Interviewer: How does a binder cover oily side chains while also satisfying exposed backbone and nearby charges? That is the problem at this site on putative transposase MJ0856.1 from Methanocaldococcus jannaschii.

The target is: MHNISAKKFLGYLKNKCLEFGVKVIEGNPAYTSIKCPNCGSRLSQLYKLADERALPSRLMYCFDCGFYADRDTVAVFNLIKRFTGLYPFSPKSNEPIAEGTVFPDEAMG

The starting minibinder is: SMSEFMERAAQIFRDLMEILRESAGKPEPITLKMFRDGDVVLFEISAPVEDAEKVLRRVLDYIRGKGLEFEVLPEGEDRVKIVVMLKRNQ

Here is the predicted structure of the unmutated complex.
Amino acid sequence: MHNISAKKFLGYLKNKCLEFGVKVIEGNPAYTSIKCPNCGSRLSQLYKLADERALPSRLMYCFDCGFYADRDTVAVFNLIKRFTGLYPFSPKSNEPIAEGTVFPDEAMG
Amino acid sequence: SMSEFMERAAQIFRDLMEILRESAGKPEPITLKMFRDGDVVLFEISAPVEDAEKVLRRVLDYIRGKGLEFEVLPEGEDRVKIVVMLKRNQ
């Protein structure tokens, strides 16, 4: 049983991806502090797998509310929010259209 | 067509569920949620950190070359959240 935090474990996972032949190409660091125009949380950059590389996408994504947009569009929405106070709609505002839960086969030991 | 798009999304959901079923090794559950907003379908996986390596490796192998987008972040201290995004390419 691992006792490390999820944050530290994700660091190891990204290095482990290199061991599996996946190279993560870091995106522009200027985008790492962009705030979600819908909920104010920090946006993440999405990635595509192209053969053995995880390449940064132009899409920004909010893990908290599901908002997504091209990075230039995010800037526009943040300007709109500043002047109007209105937030864009996001996919996770809706209920899931499908859901599944997997319990471990060996939970009984 | 939209019908083909949603059929692809449904197949991805079933394939991811199979991956998760084969990846679970701890008493804590793994969950998959599917959301739709117009031309976008989101697949959100929550897994305990103890299963995260196996889950992520298999998810990445599955999405490789399929035009899907993804990211992984911590979810609290003991879980990870993986998002996979399918966009209708139109």

Designer: It combines hydrophobic packing with backbone hydrogen bonds and salt bridges. However plausible, the structures and binding effects here are computed, not measured. Each design alters the template, meaning the best binder so far.

Interviewer: The binder's first strand lays Phe35 against target Lys92, Glu95 and Pro96. How does tyrosine in place of Phe35 rank?

Designer: Below the template in predicted binding. Tyrosine keeps those partners and adds target Pro91, but binder Glu53 loses its salt bridge to target Lys16. The hydroxyl may be awkward to accommodate.

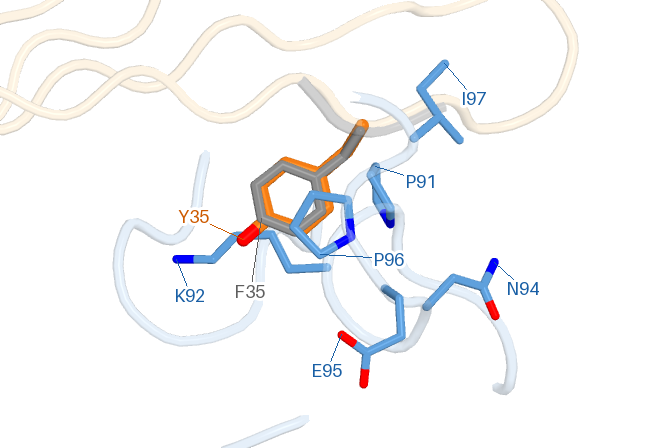
Tyrosine (orange) in place of Phe35 (gray), with target residues in blue, including Pro91, Lys92, Glu95 and Pro96. These views use one predicted model apiece and draw its polar contacts as dashes; the discussion ignores those that don't recur across predictions.

Interviewer: Any benefit from leucine in place of Pro27, a loop residue grazing target Pro104?

Designer: No predicted benefit, no harm. Leucine also only brushes Pro104, probably burying too little surface to matter.

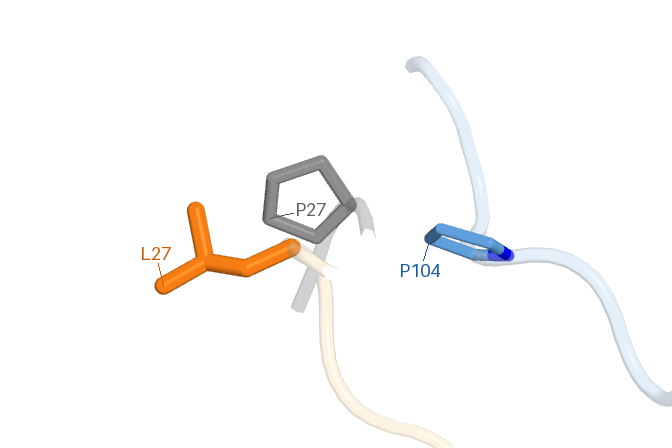
Leucine in place of Pro27, with target Pro104.

Interviewer: Binder Lys26 hardly reaches that proline either. Does tryptophan in place of Lys26 make a better binder?

Designer: No, it's predicted to be about the same. Even this large ring makes little contact with Pro104, so lysine stays.

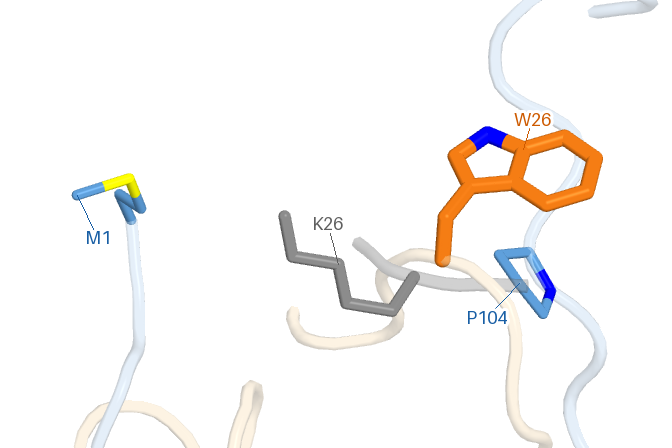
Tryptophan in place of Lys26, with target Met1 and Pro104.

Interviewer: Binder Gly25 also skims target Pro104. Where does lysine in place of Gly25 rank?

Designer: Slightly above the template in the predictions, and it is carried forward. Lysine remains at the fringe of Pro104, so the contacts don't explain the gain.

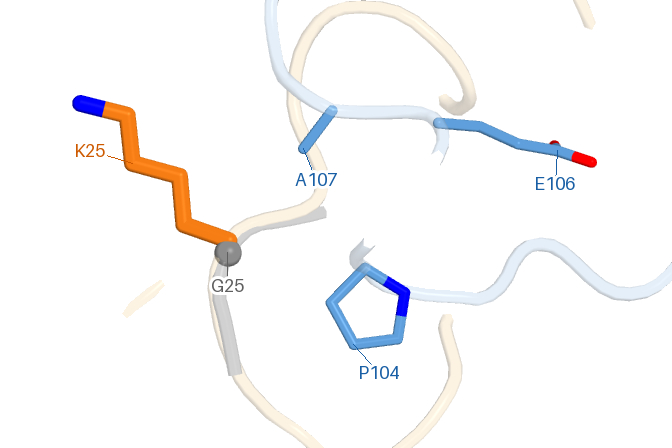
Lysine in place of Gly25, with target Pro104, Glu106 and Ala107.

Interviewer: On the binder's third strand, Glu71 meets target Leu46, Tyr47 and Phe63. Any benefit from alanine in place of Glu71?

Designer: Yes, a large predicted benefit, and alanine joins the template. It still touches Leu46 and Phe63. A likely reason is that a methyl group fits this hydrophobic patch without the cost of stripping water from a carboxylate.

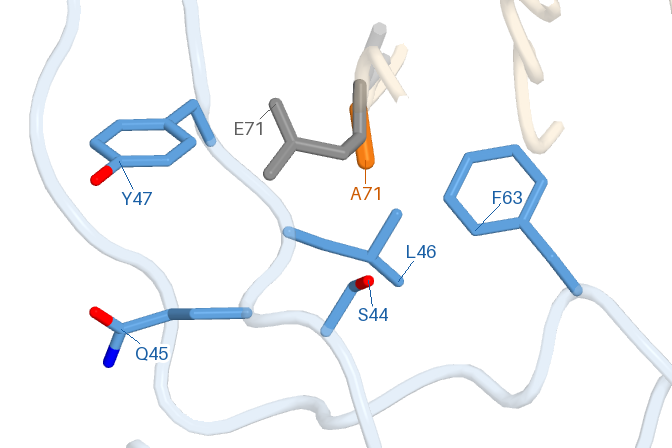
Alanine in place of Glu71, with target Leu46, Tyr47 and Phe63.

Interviewer: The binder's fourth strand rests Met85 on target Leu46 and Tyr68. Does leucine in place of Met85 improve binding?

Designer: No, modelled binding is much the same, and methionine stays. Leucine keeps Tyr68 but loses Leu46, suggesting that this particular contact is dispensable.

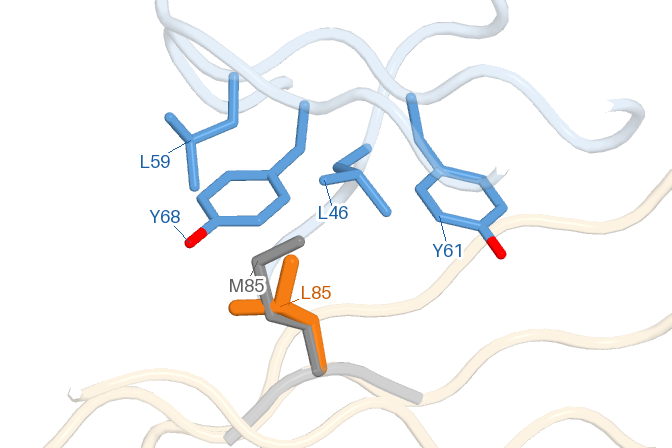
Leucine in place of Met85, with target Leu46, Leu59, Tyr61 and Tyr68.

Interviewer: How does isoleucine in place of Ala71 rank, where alanine touches target Leu46 and Phe63?

Designer: Below the template, by prediction. Isoleucine keeps Leu46 and reaches target Ser44 and Tyr61, but loses Phe63. With glutamate and isoleucine both trailing alanine, small size seems to matter more than hydrophobicity alone.

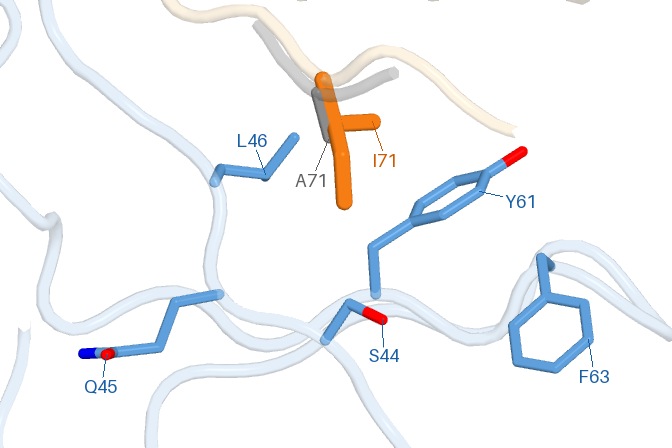
Isoleucine in place of Ala71, with target Ser44, Leu46, Tyr61 and Phe63.

Interviewer: In a binder loop, Arg64 contacts target Leu49 and Asp51, hydrogen-bonding to the latter's backbone. Any gain from leucine in place of Arg64?

Designer: Neither gain nor harm is predicted. Leucine gives up the hydrogen bond, keeps both neighbours and adds target Ala50. The extra packing may offset the loss.

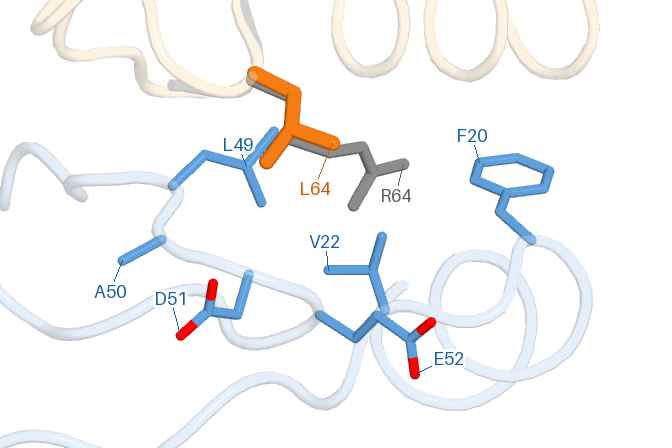
Leucine in place of Arg64, with target Leu49, Ala50 and Asp51.

Interviewer: Glu53, on the binder's second helix, forms a salt bridge with target Lys16 and touches Phe20, but lies near the target's negative Glu19. Does glutamine in place of Glu53 make a better binder?

Designer: No, its expected binding is about the same. Glutamine hydrogen-bonds to Lys16 and Glu19 and retains Phe20. Removing the charge plausibly cancels an attraction and a repulsion together.

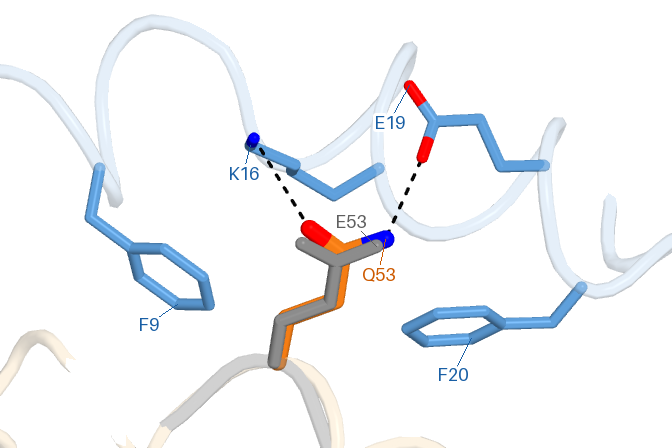
Glutamine in place of Glu53, with target Lys16, Glu19 and Phe20.

Interviewer: Binder loop residue Glu77 shares a backbone hydrogen bond with target Ala6. Where does tyrosine in place of Glu77 stand?

Designer: Level with the template in computed binding. The bond persists, as it needs no particular side chain, and a new contact with target Ser5 apparently adds little.

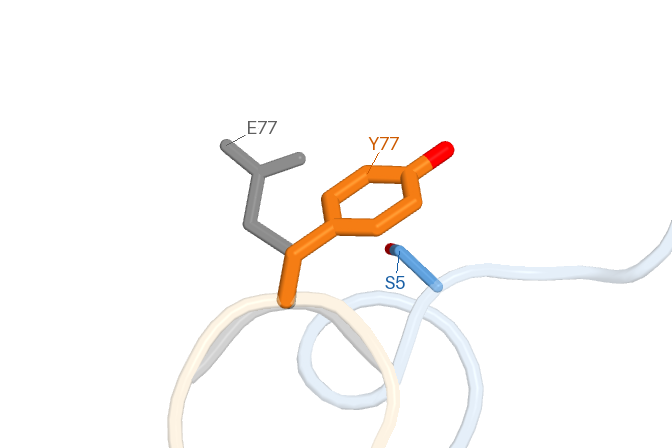
Tyrosine in place of Glu77, with target Ser5.

Interviewer: Any benefit from isoleucine in place of Thr31, which leans on target Thr101 from the binder's first strand?

Designer: None predicted, and no penalty. Isoleucine only grazes target Glu99, Gly100 and Thr101. Both side chains are beta-branched and suit strands, which may explain the tolerance.

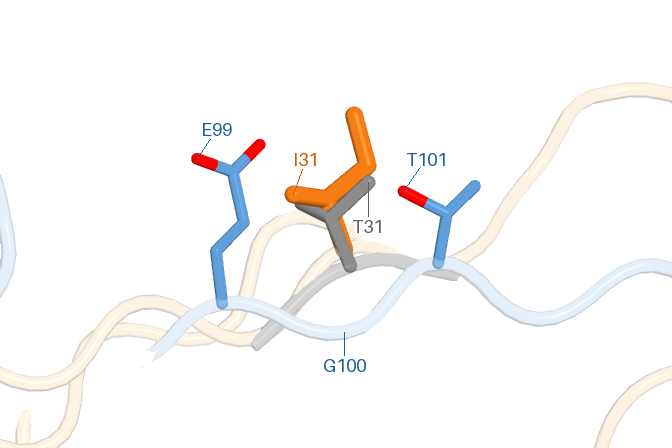
Isoleucine in place of Thr31, with target Glu99, Gly100 and Thr101.

Interviewer: Binder Phe35 still lies against target Lys92, Glu95 and Pro96. Does aspartate in place of Phe35 make a better binder?

Designer: No, a worse one in the predictions. Of those partners, only Pro96 remains. Losing the ring and bringing negative charge near Glu95 could both hurt. Taken with tyrosine, this suggests a preference for a wholly nonpolar ring.

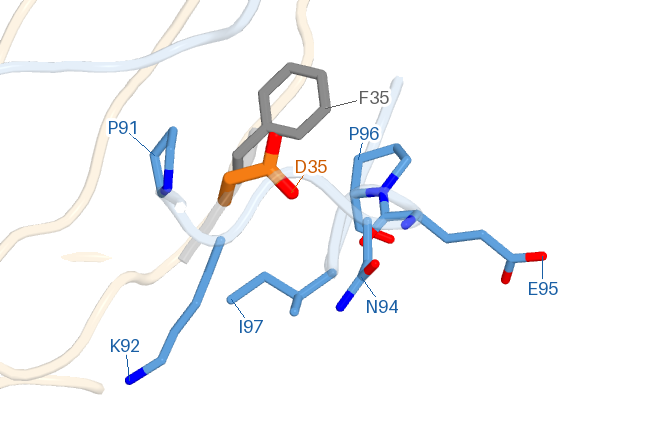
Aspartate in place of Phe35, with target Lys92, Glu95 and Pro96.

Interviewer: Leu73, on the binder's third strand, sits against target Phe63. How does glycine in place of Leu73 rank?

Designer: Above the template in predicted binding, so the change is kept. Glycine scarcely reaches target Leu10 or Phe63, while binder Glu69 gains contact with target Leu46. Less bulk may let the strand settle better, though the contacts alone don't establish that.

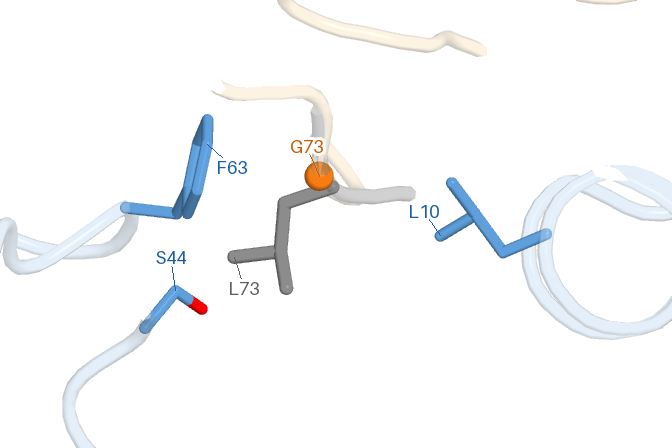
Glycine in place of Leu73, with target Leu10, Ser44 and Phe63.

Interviewer: Val83, on the binder's fourth strand, touches target Tyr61 and Phe63. Any benefit from asparagine in place of Val83?

Designer: None. It's a predicted liability. Asparagine keeps both contacts and hydrogen-bonds to Tyr61, but that probably fails to repay burying an amide against aromatic rings. It also favors strands less than valine does.

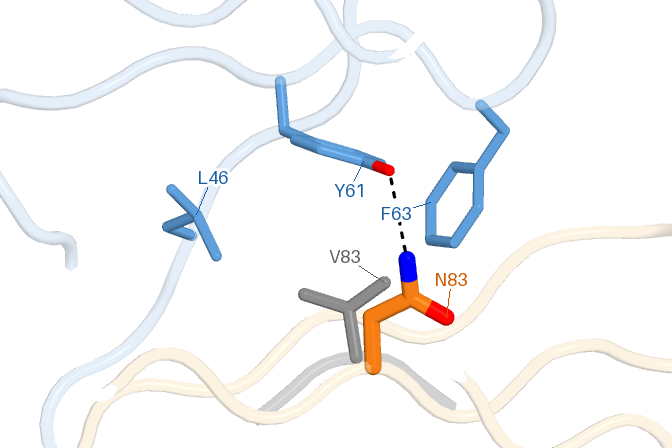
Asparagine in place of Val83, with target Leu46, Tyr61 and Phe63.

Interviewer: Which design comes out best overall?

Designer: The one with lysine in place of Gly25, alanine in place of Glu71 and glycine in place of Leu73. Its predicted binding is far better than the start's, and its interface is modelled with confidence.

Its sequence is: SMSEFMERAAQIFRDLMEILRESAKKPEPITLKMFRDGDVVLFEISAPVEDAEKVLRRVLDYIRGKGLEFAVGPEGEDRVKIVVMLKRNQ

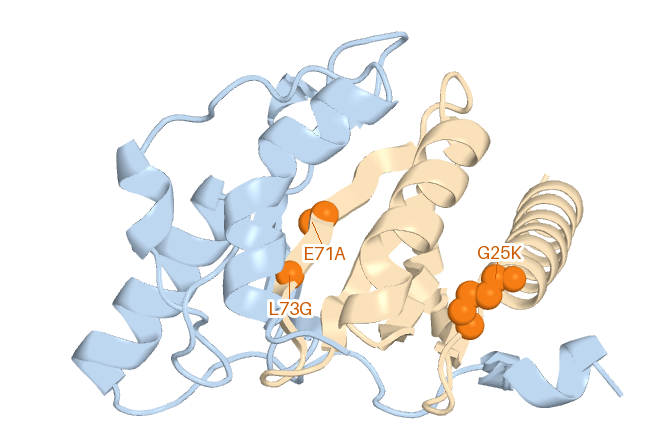
The whole final complex, target pale blue and binder pale orange, with the changes at positions 25, 71 and 73 as orange spheres.

Interviewer: What does this target want from a binder?

Designer: The predictions favor little bulk near target Leu46 and Phe63: alanine at binder position 71 above all, and glycine at 73. They favor nonpolar valine at 83 against target Tyr61 and Phe63, and phenylalanine at 35 against target Pro96. Lysine at 25 helps slightly, while the changes at 26, 27, 31, 53, 64, 77 and 85 make little difference.

The modelled interface also rests on backbone hydrogen bonds from binder Ile30, Leu32 and Met34 to the target strand spanning Ile97 to Val102, and from binder Phe70 to target Tyr47, though no design varies those residues. The predictions argue against glutamate or a bulky branched side chain at 71, and against polar groups at 35 or 83, even when one offers a new hydrogen bond.